The target is a CLASP N-terminal domain-containing protein from an unclassified Rhodotorula.

Target sequence: MAVGPTLAVTATGVALADRPLDAILFDMRSKSEEIRLRAAHELSNYVLASSRTLSAEAFNKAYSEIHARCFALVNSSDLQDKLAGITAIDKLVDVLGNDMSRAIRLAASVQRAFPCPDPLVMTMAAKVFGKSPLF

Starting minibinder sequence: SEIEELRQKLASQFDKYFKPMEKFADALESGDKELAKKLFEEMKKEKSGYSSEFKKNLKKYIKLIREKLKKQ

Computed backbone of the complex, before any changes:
């Protein structure tokens, strides 16, 4: 199985709980709010673990892939996919927002959710925009 | 309509607000610290109310689409 960081290999007990990125992102698209919220938490942990175990160059590459996949969800015509993408980006901002360029890119990337007639999608997009630096 | 007018205003504000920020992010990512500093200072000199007005208009837009859905 292609997994991100080596956390699953090096940490006692934690390896059994860690899931690969593909599984986490699949659950972000669940119709179950409980499953989506759990997956969002797992995504935060996945990204944080990656930032701590990978070299800066390797992490930048991994982050670019994660961001690109989240951005694709935001661009989807499916409202559930859009919600998943925006929720994922919100978590990325929470974990990585101390890097100003990443925070700007993440906030700007939810632009594709706008305009949306669904108030939940727009509420989440507004939340992410509000986390942008210099707001 | 009021919703469409506000949508167009928000789209314009988004471009005006985020384009300079993205150029600043470009400079940071390229490692051009002098350009990044210049762009940051220029953004600070611009009217700082852009984000406040954008947030207000966005909240109003969300409120209006919620009200439209309730009337269905």
């Amino acid at each position: 199985m292609a997994v991100g960081p080596t956390l699953a290999v090096t940490a006692t007990g934690v390896a059994l709980a860690d899931r690969p990125l593909d599984a986490i992102l699949f659950d972000m698209r669940s119709k179950s709010e409980e499953i989506r919220l759990r997956a969002a938490h797992e995504l935060s942990n996945y990204v944080l673990a990656s930032s701590r175990t990978l070299s800066a160059e390797a992490f930048n590459k991994a982050y670019s892939e994660i961001h690109a996949r989240c951005f694709a969800l935001v661009n989807s015509s499916d409202l559930q996919d859009k919600l998943a993408g925006i929720t994922a980006i919100d978590k990325l901002v929470d974990v990585l927002g101390n890097d100003m360029s990443r925070a700007i890119r993440l906030a700007a990337s939810v632009q594709r959710a706008f305009p949306c007639p669904d108030p939940l999608v727009m509420t989440m997009a507004a939340k992410v925009f509000g986390k942008s630096p210099l707001f | 309509s009021e919703i469409e007018e506000l949508r167009q205003k928000l789209a314009s504000q988004f471009d005006k607000y985020f384009k300079p920020m993205e150029k600043f992010a470009d400079a940071l990512e390229s490692g051009d610290k002098e350009l990044a500093k210049k762009l940051f200072e220029e953004m600070k000199k611009e009217k700082s109310g852009y984000s406040s007005e954008f947030k207000k208009n966005l909240k109003k837009y969300i409120k209006l689409i919620r009200e439209k859905l309730k009337k269905q």

Nothing here is measured by experiment; all structures and effects on binding are computational predictions.

The starting binder serves as the reference. We put methionine in place of its Phe14, aspartate in place of Ala25, asparagine in place of Glu29 and valine in place of Leu58. In the first helix, Phe14 touches the target's Gln111 and Phe129, Ala25 meets Ser101 and Ile104, and Glu29 forms a salt bridge with Arg105. In the second, Leu58 touches target Phe114, Ala126 and Phe129.

These edits are predicted to weaken binding greatly, and no reliable pose emerges. Lost nonpolar bulk and a lost charge pair may both contribute.

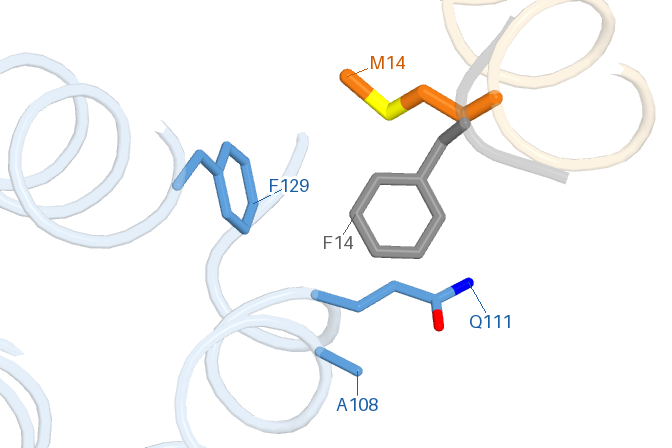
Methionine in place of Phe14, overlaid on the reference pose near Gln111 and Phe129, with old side chains gray, new ones orange and target residues blue. Throughout, dashed lines are the polar contacts of just the one model drawn; the text counts only contacts that most of the models share.

Next come glutamine in place of Phe24, which rests on the target's Met100 and Ile104, and leucine in place of Ile62, which meets Met122.

The resulting binder falls far short of the reference in predicted binding. Its placement is uncertain, but an amide probably covers that greasy patch poorly.

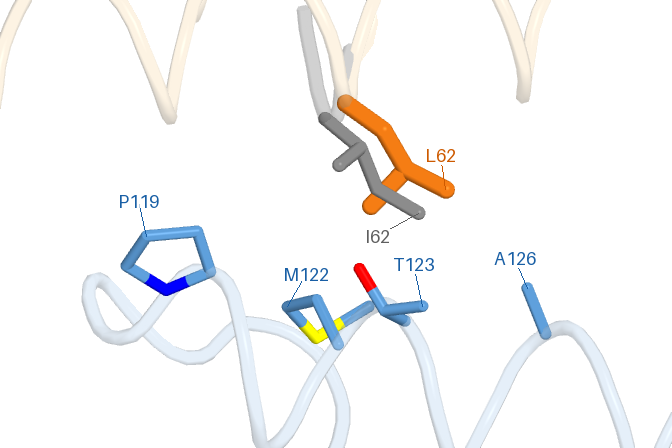
Leucine in place of Ile62, overlaid near target Pro119 and Met122.

Now take proline in place of Leu10, serine in place of Ala25, lysine in place of Leu28 and glutamine in place of Ser51. The original residues touch the target's Phe114, Ile104, Ser101 and Phe135, respectively.

Predicted affinity drops steeply, with no dependable pose. Proline lacks the backbone hydrogen a helix needs, and Lys28 may be repelled by target Arg105.

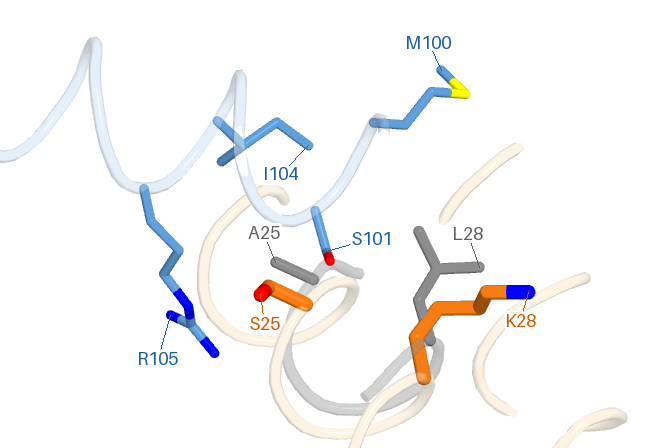
Serine and lysine in place of Ala25 and Leu28, overlaid near target Ser101 and Arg105.

Consider arginine in place of Ala25, which lies against the target's Ser101 and Ile104, and tryptophan in place of Tyr61, which touches Phe114.

The pair greatly weakens modelled binding, and the pose is unresolved. Both side chains grow, so crowding is plausible.

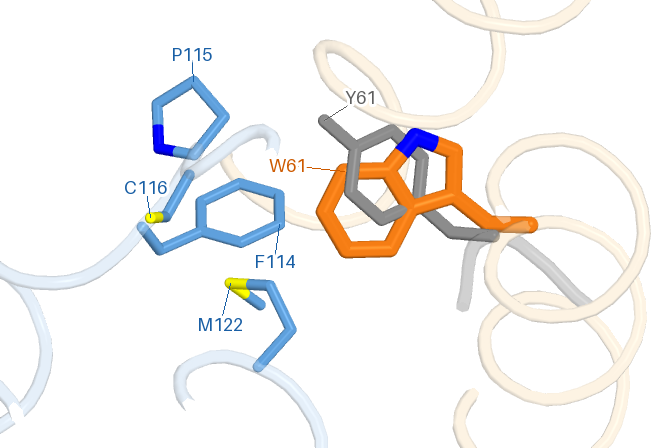
Tryptophan in place of Tyr61, overlaid near target Phe114 and Met122.

Another design has valine in place of Leu10, tyrosine in place of Lys55, glutamate in place of Tyr61 and aspartate in place of Ile65. Leu10 and Tyr61 touch the target's Phe114, Lys55 meets Phe135, and Ile65 lies on Pro117, Pro119 and Met122.

This binder is expected to perform far below the reference. No trustworthy pose is found; the acids may be costly to bury against a largely nonpolar loop.

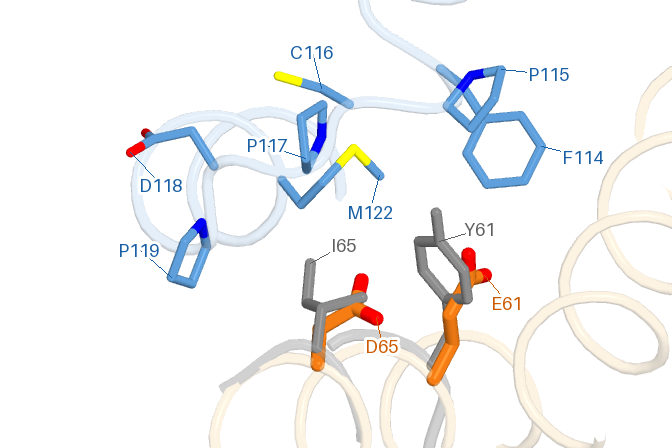
Aspartate and glutamate in place of Ile65 and Tyr61, overlaid near target Phe114, Pro117 and Pro119.

We turn to arginine in place of Leu28, aspartate in place of Glu29, alanine in place of Ser51 and serine in place of Lys55. Leu28 and Glu29 touch the target's Ser101, Glu29 also pairs with Arg105, and the other two meet Phe135.

Computed affinity falls sharply, without a convincing pose. Aspartate keeps the charge but may not reach Arg105, while Ser55 offers Phe135 less surface.

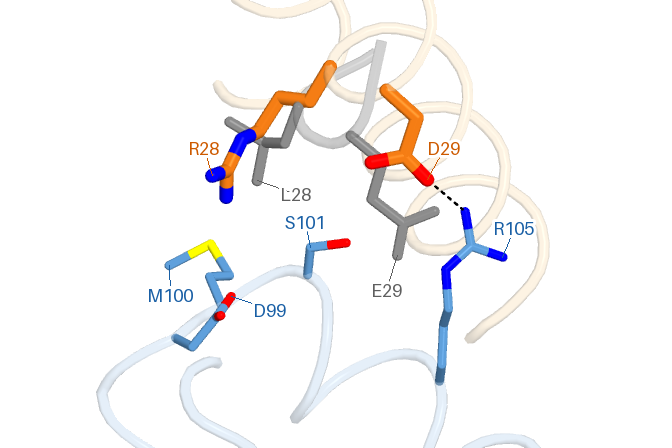
Aspartate and arginine in place of Glu29 and Leu28, near target Ser101 and Arg105.

Now we put asparagine in place of Leu10, glutamate in place of Asp15, leucine in place of Tyr17 and lysine in place of Arg66. Leu10 touches the target's Phe114, and Asp15 has no steady partner. Tyr17 packs against Phe135 and hydrogen-bonds to its backbone, while Arg66 touches Pro119 and hydrogen-bonds to Thr123.

The edits weaken predicted binding and leave the pose in doubt. Losing tyrosine's ring and hydroxyl is one possible cause.

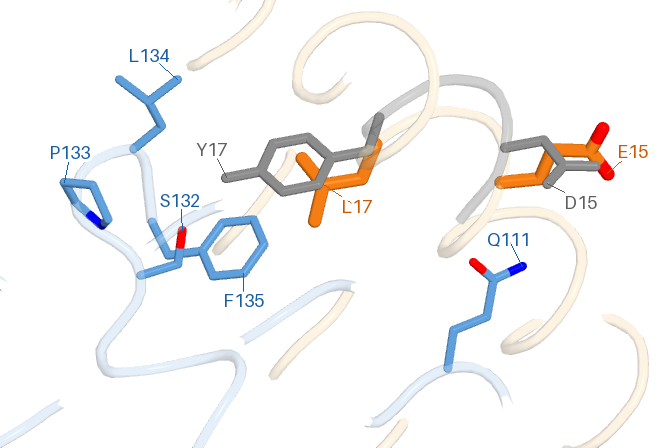
Leucine and glutamate in place of Tyr17 and Asp15, near target Gln111 and Phe135.

Take valine in place of each of Leu10, Tyr17 and Ile62, with glutamate in place of Met21. The first three touch the target's Phe114, Phe135 and Met122, respectively; Met21 meets Ile104 and Pro133.

This variant trails the reference badly in predicted binding and has no settled pose. Valine is short and a poor helix former, and Glu21 may bury an unpaired charge.

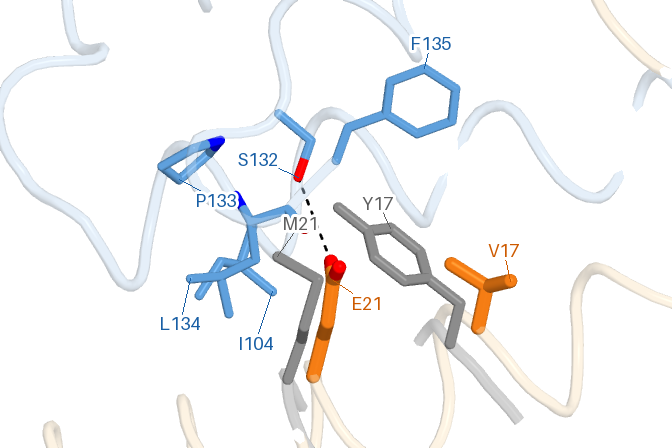
Glutamate and valine in place of Met21 and Tyr17, near target Ile104, Pro133 and Phe135.

Next are methionine in place of Phe18, aspartate in place of Ser48, leucine in place of Ile65 and glutamine in place of Leu69. Phe18 touches the target's Ala107, Ala108 and Phe129, while Ser48 has no steady partner. Ile65 meets Pro117, Pro119 and Met122, and Leu69 meets Pro119.

Predicted affinity rises, and this design becomes the reference, with all four edits carried forward. Met18 keeps target Ala108, Leu65 lies along Pro117, Asp118 and Pro119, Gln69 keeps Pro119, and Asp48 stays unengaged. The binder's Phe54 gains target Phe114, as Tyr61 shifts to Pro115. Leucine may suit both helix and loop better, though no edit is isolated.

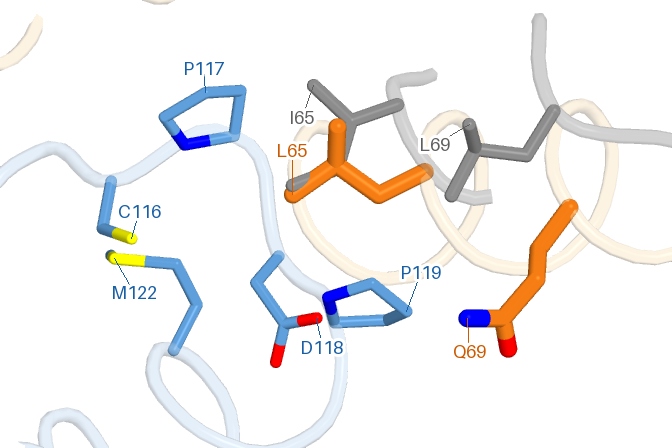
Leucine and glutamine in place of Ile65 and Leu69, near target Pro117, Asp118 and Pro119.

On this reference we put tyrosine in place of Glu29, valine in place of Leu58, leucine in place of Tyr61 and glutamate in place of Arg66. Glu29 pairs with the target's Arg105, Leu58 touches Phe114 and Ala126, Tyr61 touches Pro115 and Met122, and Arg66 hydrogen-bonds to Thr123.

Together they greatly weaken computed binding, and no firm pose results. A lost salt bridge and thinner packing are plausible causes.

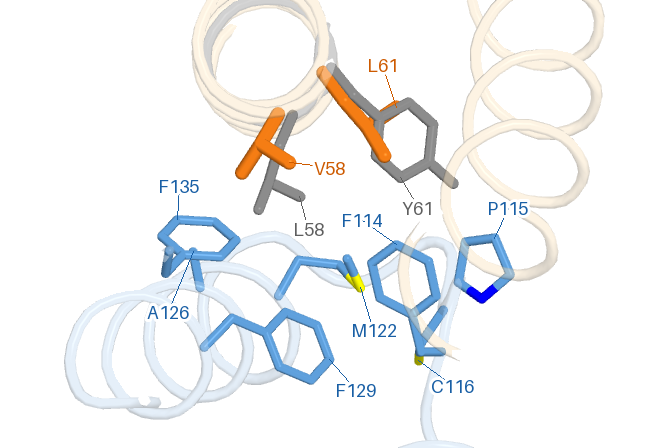
Valine and leucine in place of Leu58 and Tyr61, overlaid near target Phe114, Met122 and Ala126.

Consider lysine in place of Tyr17, glutamine in place of both Glu29 and Ile62, and arginine in place of Lys44. Tyr17 touches the target's Phe135 and hydrogen-bonds to Ser132, Glu29 pairs with Arg105, Ile62 meets Met122, and Lys44 grazes Leu134.

This binder is predicted to underperform the reference by a wide margin. Lys17 touches target Phe129 and hydrogen-bonds to the Leu134 backbone, Gln29 and Gln62 hydrogen-bond to Arg105 and Thr123, and Arg44 has no lasting contact. These bonds apparently cannot repay the lost salt bridge and nonpolar packing.

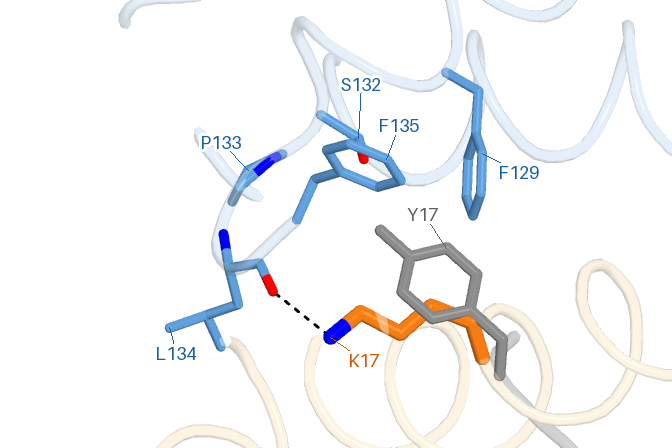
Lysine in place of Tyr17, near target Phe129 and Leu134.

Now try tryptophan in place of Phe54, which touches the target's Phe114, Phe129 and Phe135, and aspartate in place of Leu58, which touches Phe114 and Ala126.

Expected affinity falls heavily, with no credible pose. The larger ring may not fit, and a carboxylate probably suits these nonpolar surroundings poorly.

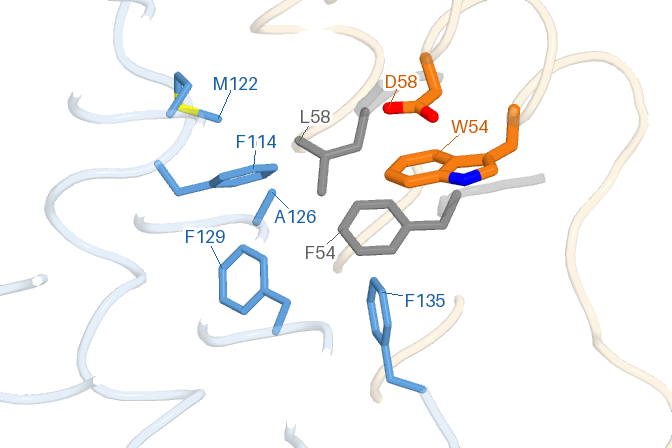
Tryptophan and aspartate in place of Phe54 and Leu58, overlaid near target Phe114, Phe129 and Phe135.

Another design puts serine in place of Phe54, from that same aromatic cluster, and glutamine in place of Tyr61, which touches the target's Pro115 and Met122.

These edits severely weaken predicted binding. Neither new side chain holds a steady contact, suggesting that at least one of the rings supplies important packing.

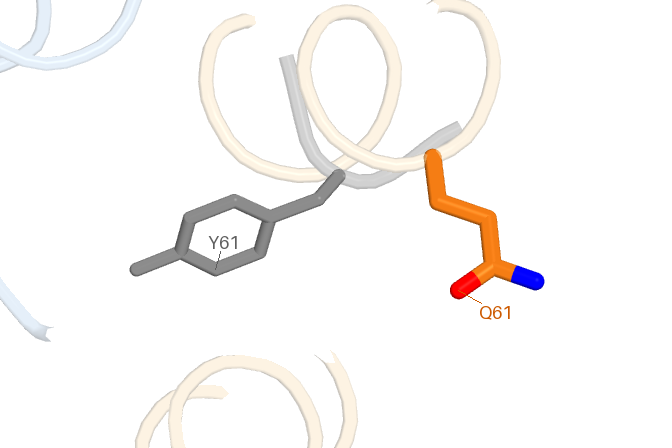
Glutamine in place of Tyr61, with the old binder overlaid on the new pose and no target residue close enough to draw.

Next we put glycine in place of Arg7, which touches the target's Pro115, and glutamine in place of Met21, which meets Ile104 and Pro133.

This binder outperforms the reference in predicted binding and replaces it, so both edits carry forward. Gly7 only brushes Pro115. Gln21 packs against target Ile104 and Leu134 and hydrogen-bonds to Ser132 and the Leu134 backbone. Its neutral amide may secure this loop while preserving packing, although glycine's share cannot be separated.

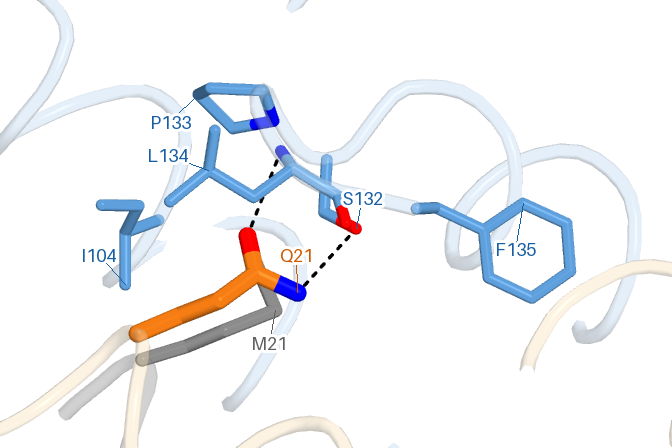
Glutamine in place of Met21, near target Ile104, Ser132 and Leu134.

Now come proline in place of Ala11, lysine in place of Glu22, tyrosine in place of Ala25 and asparagine in place of Tyr61. The originals touch the target's Phe114, Ala108, Ile104 and Met122, respectively.

Modelled affinity drops far below the reference, and the pose is unreliable. Proline may distort the helix, and tyrosine may crowd the target.

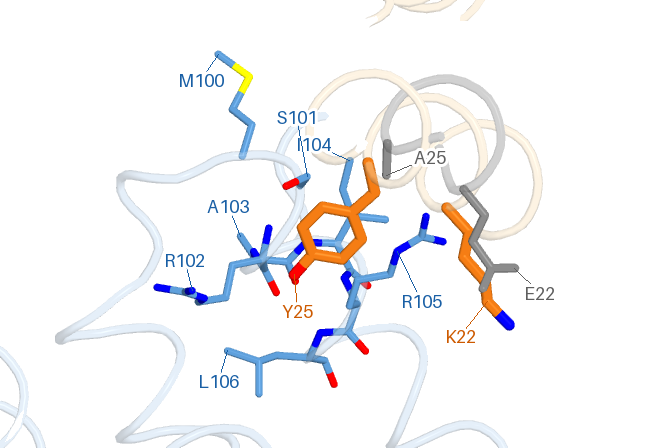
Tyrosine and lysine in place of Ala25 and Glu22, overlaid near target Ser101, Ile104 and Arg105.

Consider phenylalanine in place of Leu10, which now only grazes the target's Met122, and methionine in place of Leu58, which touches Ala126.

The pair weakens predicted binding. Phe10 reaches target Phe114 and Met122, and Met58 adds Phe129, but the binder's Phe14, Tyr17 and Met18 lose Val110, Phe129 and Ile104, respectively. Local gains may come at the expense of packing elsewhere.

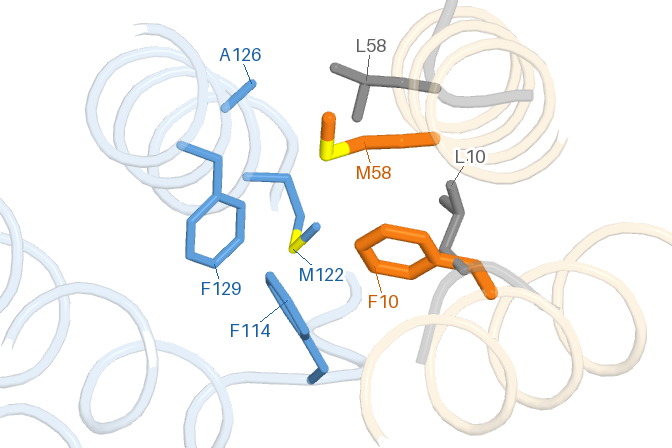
Methionine and phenylalanine in place of Leu58 and Leu10, near target Phe114, Met122 and Phe129.

The best design overall carries Gly7, Met18, Gln21, Asp48, Leu65 and Gln69. It is predicted to bind far better than the starting binder, with a confidently modelled interface.

Its sequence is: SEIEELGQKLASQFDKYMKPQEKFADALESGDKELAKKLFEEMKKEKDGYSSEFKKNLKKYIKLLREKQKKQ

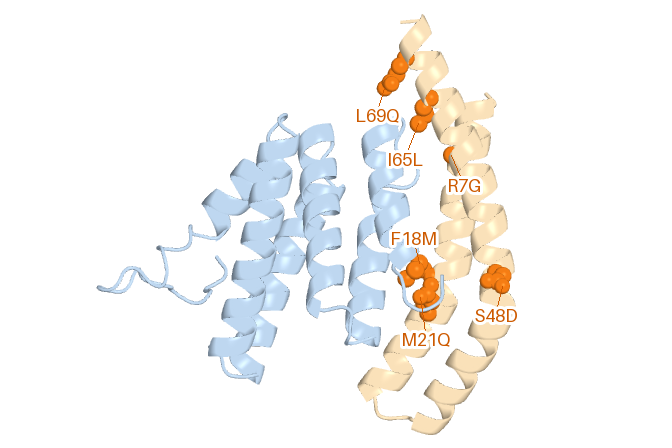
The final complex, with the target pale blue, the binder pale orange and side chains that differ from the start as orange spheres.

Because edits come in groups, the lessons for single positions are inferences. The predictions favor a nonpolar core, with the binder's Phe14, Tyr17, Met18 and Phe54 around target Phe129, and Phe14 and Phe54 also covering Phe114. Along the binder's second helix, they favor Leu58 on Ala126, Tyr61 on Met122, and Ile62 and Leu65 by Pro119. On the first, they favor Phe24 over Met100 and Ile104, beside a small Ala25.

Polar groups are favored where they have partners and preserve packing: neutral Gln21 at the target's Ser132 and Leu134, and acidic Asp26 and Glu29 at Arg105. The predictions argue against helical prolines, charges on nonpolar patches, replacing Ala25 or Glu29, and shrinking or enlarging Phe54 and Tyr61.